Client: The target is a PPOX class F420-dependent oxidoreductase from Actinomycetota.

Target sequence: MGITNIASEKYLSFTTYRKDGTPKSTPVWIADLQDGTIGFTSASSSWKVKRLANNSSVLLQPSDARGKVKEGTEPVSATAVASTEDFSRVGGAVQKKYGMQFKAIMVFGKLMKLLGRGSGTDTAIIVTPL

Starting minibinder: EKEFEEESEEEQALLFALTQIIYLKVISSPNKSPEEVFEDVMQDMKMHFKNDISDDDDEDDLEEVESLLKYLYYFFNFYLKLVA

Structure prediction before any mutation:
Amino acid sequence: MGITNIASEKYLSFTTYRKDGTPKSTPVWIADLQDGTIGFTSASSSWKVKRLANNSSVLLQPSDARGKVKEGTEPVSATAVASTEDFSRVGGAVQKKYGMQFKAIMVFGKLMKLLGRGSGTDTAIIVTPL
Amino acid sequence: EKEFEEESEEEQALLFALTQIIYLKVISSPNKSPEEVFEDVMQDMKMHFKNDISDDDDEDDLEEVESLLKYLYYFFNFYLKLVA
């Protein structure tokens, strides 16, 4: 399964690794960036971004919103980097794909930030196939 | 007191904006019930919140979010009755 094939999925399980090799997986949105890479936006303060600074190796696998991987699928290995300079470009691709769901998430994010929960999305994560 | 009132008004405005977005999604989704549409949005909200704060989750933060989402659910259902 190629990296661009899985970009059509609504959710991917995105696995990063702690320094000790422990895998940590979370479901994410994903958008095709039309240049052979795929990506999504995240908070730069999140643990997945911190882990990428030490280890850029990742796994992606189709999943549901709760992180349960789809039966009959295989994980795809890739590399990923965080890029604040690509935030607007990648955010635009995500907004185009997710539409009104994206708007709802943005308003909810503002609400959570107002309540002192979270710093909001401010970086892109760009995923490149092996 | 004044700070509490101002925070409450901004919170209410964001809750209302969120409710309006979900309602617009309901009327544009003829093959889904209002409850199904709300659940789809709430699952993504939970997903994004978990992504933003911790892999080694503070259970208190998760419980607070679940409580807020239940409140939003009742607020949304009340709004549906007003616009029907």
């Amino acid at each position: 399964m190629g990296i661009t094939n899985i970009a059509s999925e609504k959710y991917l399980s995105f696995t990063t690794y702690r320094k000790d090799g422990t895998p940590k997986s979370t479901p994410v949105w994903i958008a095709d960036l039309q240049d052979g890479t795929i990506g999504f936006t995240s908070a730069s303060s999140s643990w997945k971004v911190k882990r990428l600074a030490n280890n850029s190796s990742v796994l992606l696998q189709p999943s549901d919103a709760r992180g349960k991987v789809k039966e009959g699928t295989e994980p795809v290995s890739a590399t990923a980097v965080a890029s604040t300079e690509d935030f607007s470009r990648v955010g635009g691709a995500v907004q185009k794909k997710y539409g009104m769901q994206f708007k709802a998430i943005m308003v909810f994010g503002k609400l959570m930030k107002l309540l002192g929960r979270g710093s909001g999305t401010d970086t892109a994560i760009i995923v490149t196939p092996l | 007191e004044k700070e509490f009132e101002e925070e409450s008004e901004e919170e209410q405005a964001l809750l209302f904006a969120l409710t309006q977005i979900i309602y617009l999604k309901v009327i544009s989704s003829p093959n889904k019930s209002p409850e199904e549409v709300f659940e789809d949005v709430m699952q993504d909200m939970k997903m994004h919140f978990k992504n933003d704060i911790s892999d080694d989750d503070d259970e208190d933060d998760l419980e607070e979010v679940e409580s807020l989402l239940k409140y939003l659910y009742y607020f949304f259902n009340f709004y549906l009755k007003l616009v029907a």

Consultant: Every structure and verdict on binding here comes from computation, not experimental measurement.

Client: How does the binder fare with D40->M + S54->E?

Consultant: That pair is inferior by the score. In binder helix 2, D40 makes a backbone hydrogen bond to target Q101, which M40 only grazes. E54, in a loop, rests against target W47 more fully than serine does, but binder D44 loses its packing with target Q101 and I105. Neither swap is kept.

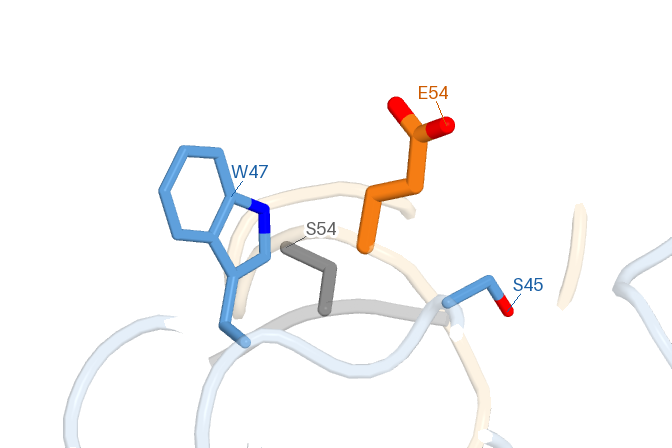
S54->E near target S45 and W47, with the old side chain gray, the new one orange and target residues blue. Throughout, dashed lines are the polar contacts of just the one model drawn; the text goes by what most predictions agree on, which may be fewer bonds.

Client: What about M45->F + D56->E?

Consultant: By the score, it is inferior to the parent sequence. F45 in helix 2 keeps methionine's contacts with target I105 and F108 and adds A104. In the loop, however, E56 lacks the salt bridges D56 makes to target R18 and K24. Keeping a charge need not preserve its geometry.

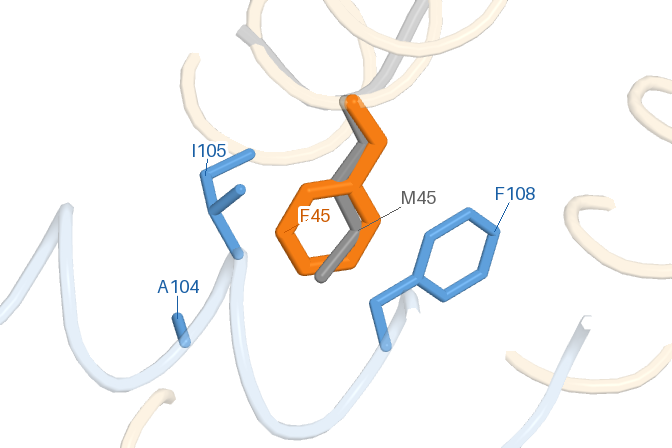
M45->F beside target A104, I105 and F108.

Client: And N51->F + E64->Y?

Consultant: This step is far inferior by the score. N51 in helix 2 hydrogen-bonds to target T26 and the P27 backbone, while E64 in helix 3 pairs with target R117. The aromatic replacements remove that amide and that charge, a plausible cost, but the variant cannot be placed reliably, so its contacts are unknown.

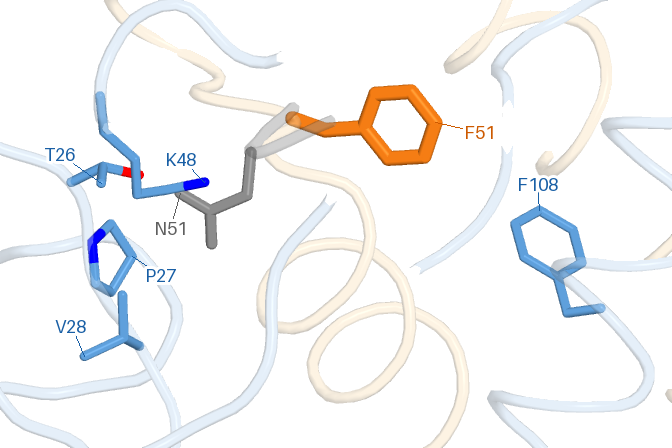
N51->F laid onto the parent sequence's pose, with target T26, P27, V28, K48 and F108.

Client: What comes of Q43->A + D52->V?

Consultant: The score makes it markedly inferior. Both sit in helix 2. Position 43 only brushes target A65 and R66 either way, while 52 exchanges contact with target A43 for G120. Binder I21 also loses target V107, and binder D44 loses target W29, suggesting a disturbance beyond the swapped positions.

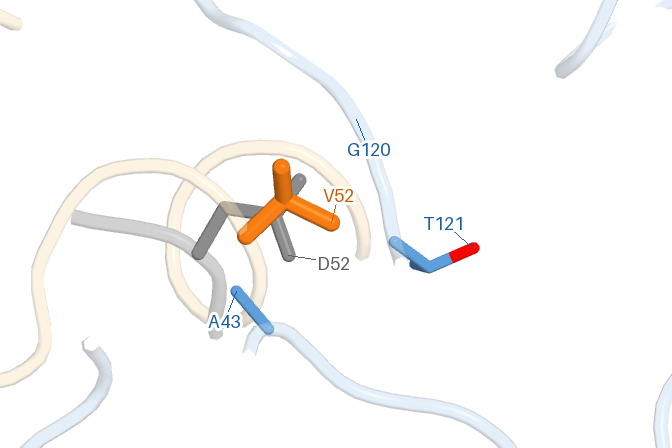
D52->V with target A43, G120 and T121.

Client: How about L18->P + L69->V?

Consultant: It is inferior by a wide margin on the score, with no dependable pose. L18 in helix 1 lies against target A104 and F108, and L69 in helix 3 meets the same F108. Proline tends to break helices and valine shortens the reach, so either could undermine this hydrophobic patch.

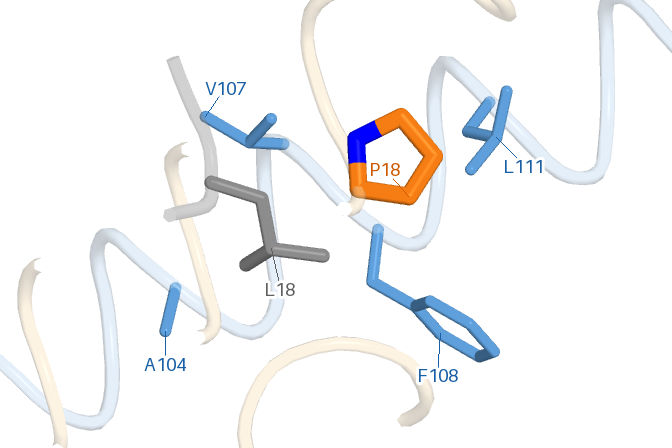
L18->P overlaid on the parent sequence's pose, near target A104, V107, F108 and L111.

Client: What does E10->S + K25->W do?

Consultant: The result is much inferior by the score. In helix 1, W25 covers target M100, Q101 and A104, where lysine makes little contact, but S10 largely gives up glutamate's contact with target L114. Binder D40 and D44 also lose their hydrogen bonds to target Q101. Added contact at one spot guarantees nothing overall.

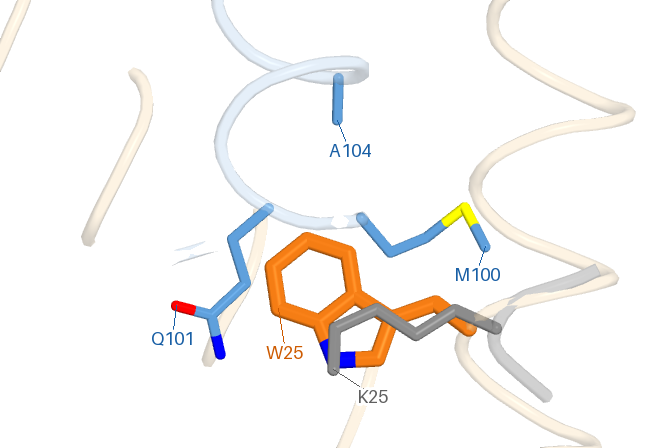
K25->W alongside target M100, Q101 and A104.

Client: And the step L15->I + M47->E?

Consultant: Far inferior, by the score. Position 15 in helix 1 keeps its contact with target L111. M47 in helix 2, though, nestles among target Y11, P27, V28, W29 and A65, whereas E47 lies against target R66 instead. A carboxylate probably suits that largely nonpolar pocket poorly. Binder D44 also loses its hydrogen bond to target Y11.

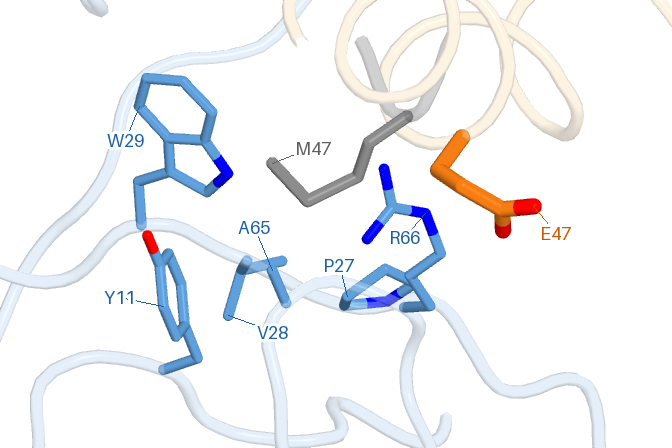
M47->E with target Y11, P27, V28, W29, A65 and R66.

Client: Where does D40->T + V41->I land?

Consultant: It is inferior to the parent sequence by the score. These helix 2 swaps add no firm contact: T40 loses the backbone hydrogen bond to target Q101, and I41, like valine, merely skims target A104. Both new residues are beta-branched, which may sit awkwardly in a helix, though the original valine is too.

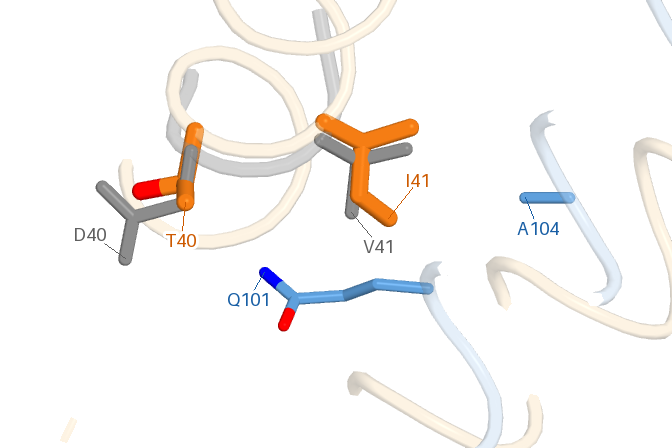
D40->T + V41->I near target Q101 and A104.

Client: What happens with D44->Y + D52->H?

Consultant: The score rates it greatly inferior. In helix 2, D44 hydrogen-bonds to target Y11 and Q101, and D52 sits against target A43. Rings may be too bulky to replace these small acids, but without a trustworthy pose that remains a guess.

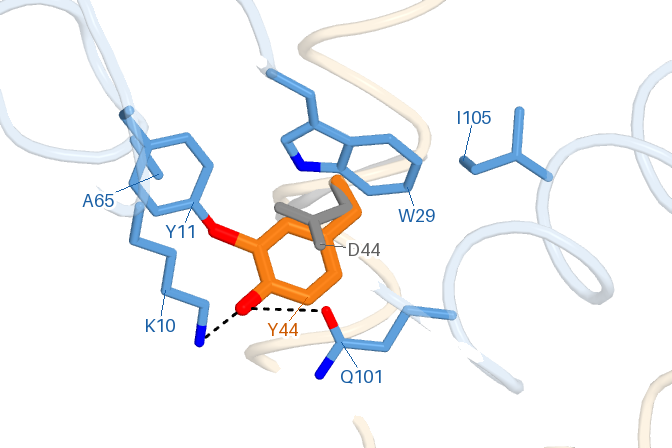
D44->Y with target K10, Y11, W29, A65, Q101 and I105.

Client: How does L24->I + F49->E compare?

Consultant: It comes out inferior by the score. I24 in helix 1 gains firmer contact with target M100. In helix 2, F49 leans on target M112 and R117, while E49 lies against F108 and M112. Putting a charge beside those greasy side chains is probably costly, despite a new hydrogen bond from binder D52 to target T121.

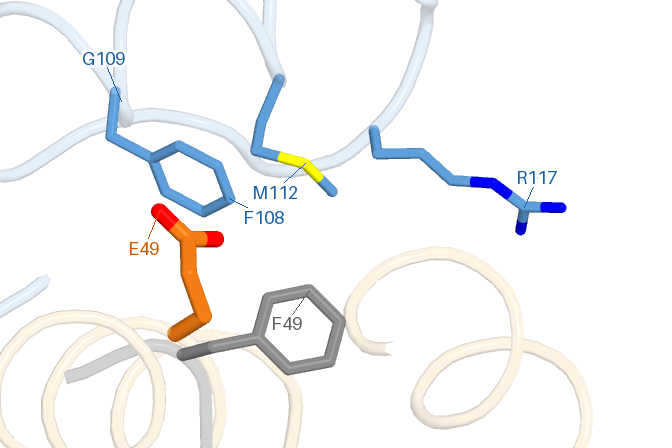
F49->E beside target F108, G109, M112 and R117.

Client: And M45->L + M47->S?

Consultant: This helix 2 pair is inferior by the score. L45 preserves the contacts with target I105 and F108. S47 still meets target Y11 and hydrogen-bonds to the A65 backbone, but leaves P27, V28 and W29. An underfilled pocket is the likely cost, although the swaps are not tested separately.

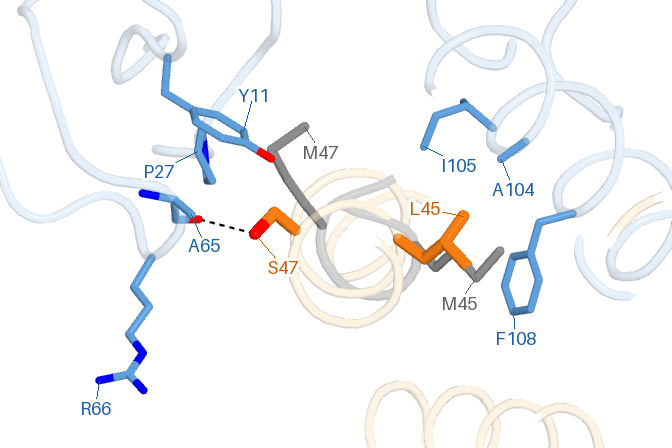
M45->L + M47->S with target Y11, P27, A65, R66, A104, I105 and F108.

Client: What of H48->W + D55->E?

Consultant: The parent sequence remains superior by the score. W48 in helix 2 keeps target I105, reaches F108 and G109 and hydrogen-bonds to T121, yet abandons histidine's contact with W29. In the loop, E55 rests on target W47 in place of aspartate's salt bridge to R51. Either trade could be responsible.

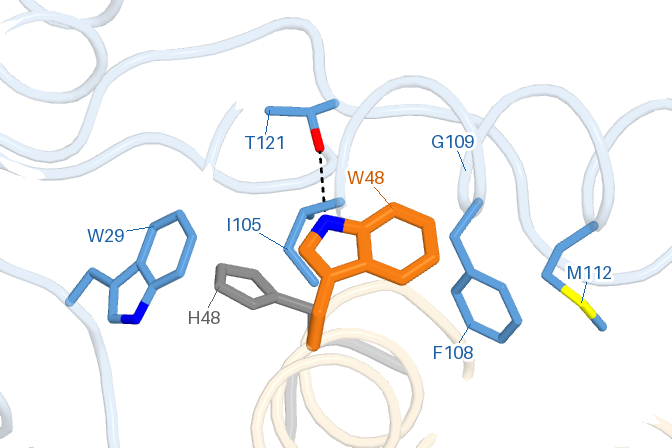
H48->W among target W29, I105, F108, G109, M112 and T121.

Client: How does L15->Q + D55->T turn out?

Consultant: Judged by the score, it is far inferior. Q15 has no lasting contact where leucine meets target L111, and T55 only grazes target W47, without the salt bridge to R51. Losing a hydrophobic contact and a charge pair together may explain the drop.

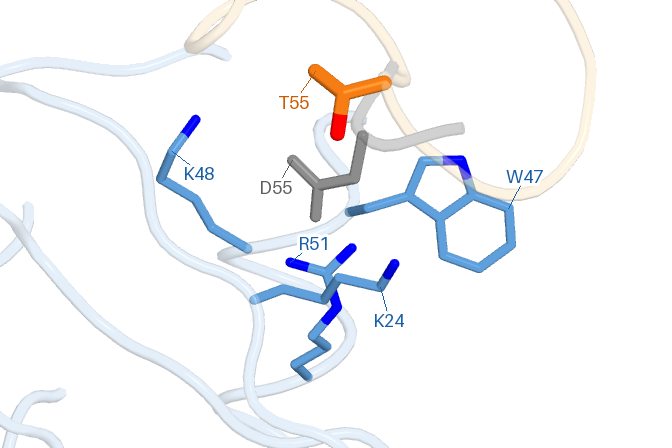
D55->T near target K24, W47, K48 and R51.

Client: What about L14->W + V41->T?

Consultant: That step is inferior by the score. In helix 1, W14 keeps target K110 but trades L111 for V107. T41 gains a hydrogen bond to target Q101, while binder D40 loses its own and binder D44 loses packing there. These mixed changes point to no clear cause.

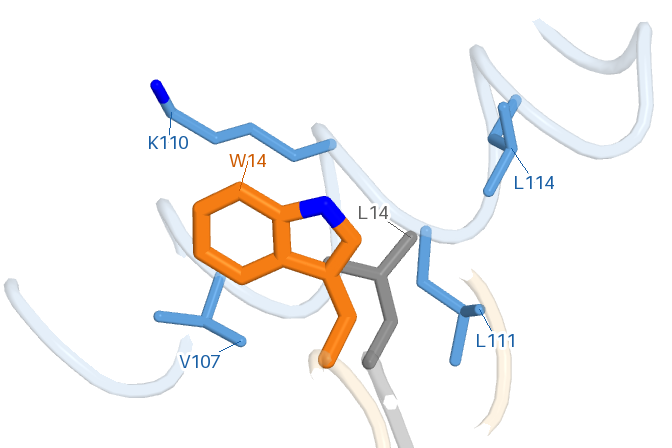
L14->W with target V107, K110, L111 and L114.

Client: And K25->I + Q43->L?

Consultant: It is superior by the score and becomes the parent sequence. I25 settles against target M100 and Q101, and L43 against target R66, where the old residues hardly touch. Aliphatic groups plausibly suit the nonpolar stretches of these long side chains, though neither swap can take sole credit. The earlier W25 reaches this patch too, so its bulk or the accompanying E10->S may account for that result. Binder D40 and D44 lose their hydrogen bonds to target Q101 here as well, so those appear dispensable.

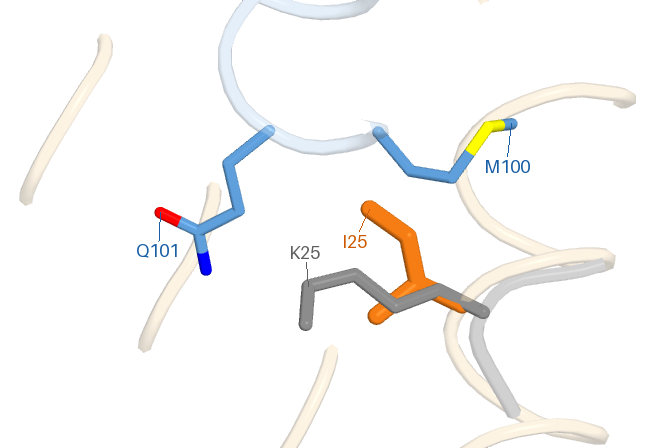
K25->I beside target M100 and Q101.

Client: On that parent sequence, what does E64->Q + L69->W give?

Consultant: A design inferior by the score. In helix 3, Q64 still touches target R117, but a hydrogen bond replaces the salt bridge. W69 has no steady partner on the target, whereas leucine meets F108. Both changes could weaken predicted binding.

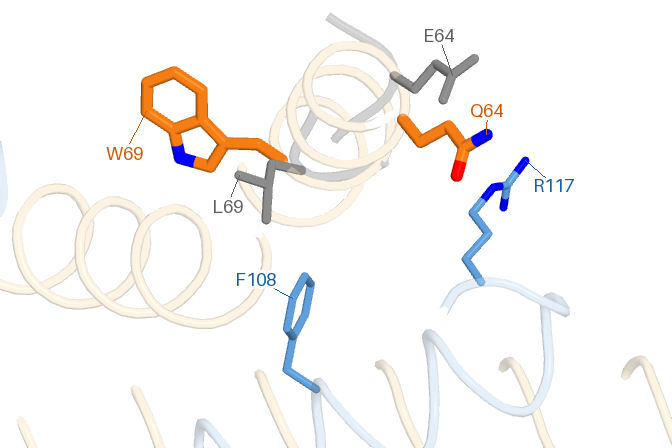
E64->Q + L69->W with target F108 and R117.

Client: How about D44->F + D56->Y?

Consultant: The score puts it as far inferior, and the pose shifts. F44 loses the hydrogen bond to target Y11 and spreads onto P27, V28 and I105, while binder M47 loses contact with Y11. The ring may be competing for methionine's pocket. Y56 lies against target R18, giving up the salt bridge to R51 that D56 makes in this parent sequence.

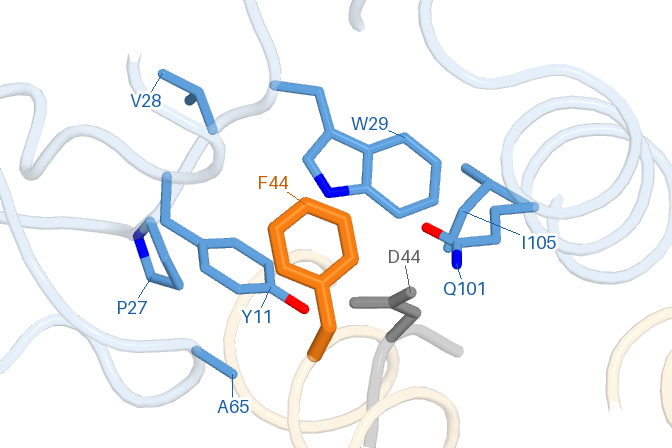
D44->F among target Y11, P27, V28, W29, A65, Q101 and I105.

Client: What follows from S54->D + V65->T?

Consultant: This pair is inferior by the score. D54 replaces a backbone hydrogen bond to target W47 with a salt bridge to R51, and T65 in helix 3 meets target M112 more fully than valine does. A hydroxyl may be unwelcome on that hydrophobic surface, but the contacts do not settle the cause.

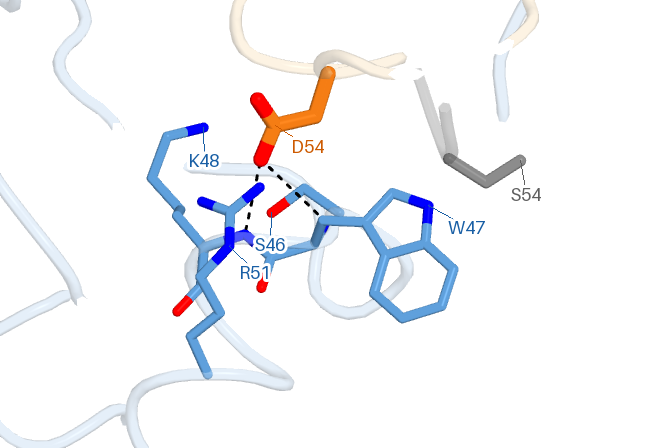
S54->D, with the old binder laid onto the new pose, near target S46, W47, K48 and R51.

Client: And S54->E + D61->A?

Consultant: By the score it is superior, and both swaps are kept. E54 lies along target K50 and forms a salt bridge with it. Serine's backbone hydrogen bond to target W47 goes, but the backbones of binder K50 and I53 now bond to that residue. Position 61 in helix 3 has no steady target contact before or after; alanine may favor the helix. Since S54->E is also part of the inferior step with D40->M, its value probably depends on its company.

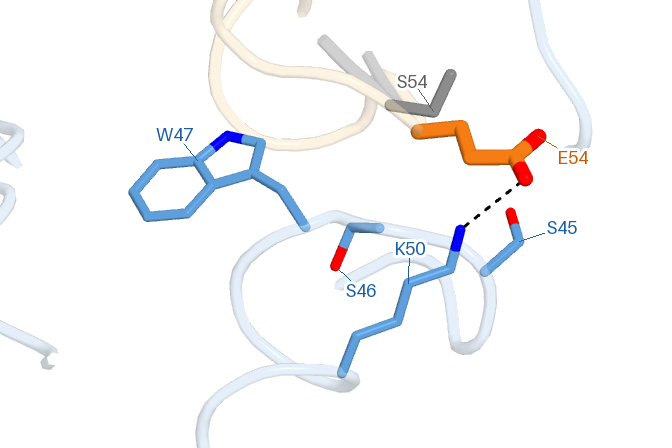
S54->E with target S45, S46, W47 and K50.

Client: Which design is best overall?

Consultant: The one carrying K25->I + Q43->L + S54->E + D61->A. It is far superior to the start by the score, with a confidently predicted interface.

Final sequence: EKEFEEESEEEQALLFALTQIIYLIVISSPNKSPEEVFEDVMLDMKMHFKNDIEDDDDEDALEEVESLLKYLYYFFNFYLKLVA

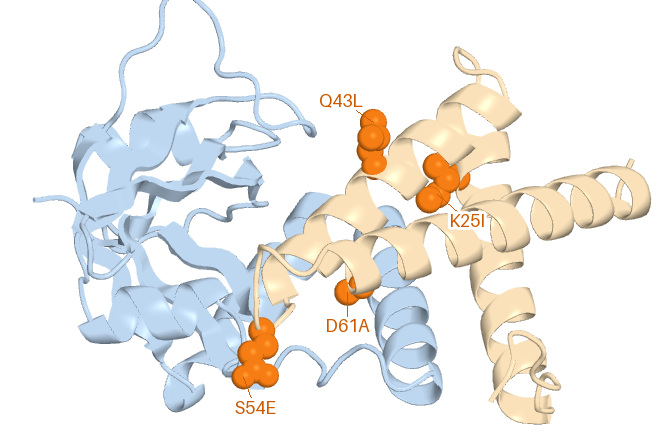
The whole final complex, target pale blue and binder pale orange, with side chains that differ from the start as orange spheres.

Client: So what does this target want from a binder?

Consultant: The predictions favor hydrophobic cover for the target helix running from M100 to L115. Binder L14, L15, L18, I21, I25, M45, F49, V65, L68 and L69 supply it, especially around target F108 and L111. Near target Y11 and W29, they favor a flexible nonpolar M47, a small hydrogen-bonding D44 and H48, with binder L43 against target R66.

Elsewhere they favor polar partners: binder N51 hydrogen-bonding to target T26 and P27, and binder D52 to target S42 and A43. Acids meet the basic residues, with binder E54 at target K50, binder D56 at target R18, K24 and R51, and binder E64 at target R117.

They disfavor proline in helix 1, polar replacements at binder 15, 47 and 49, rings at 44 and 51, and surrendering those salt bridges. Every step with a new aromatic residue is inferior, even when it adds contacts. Because the swaps come in pairs, each preference at a single position remains an inference.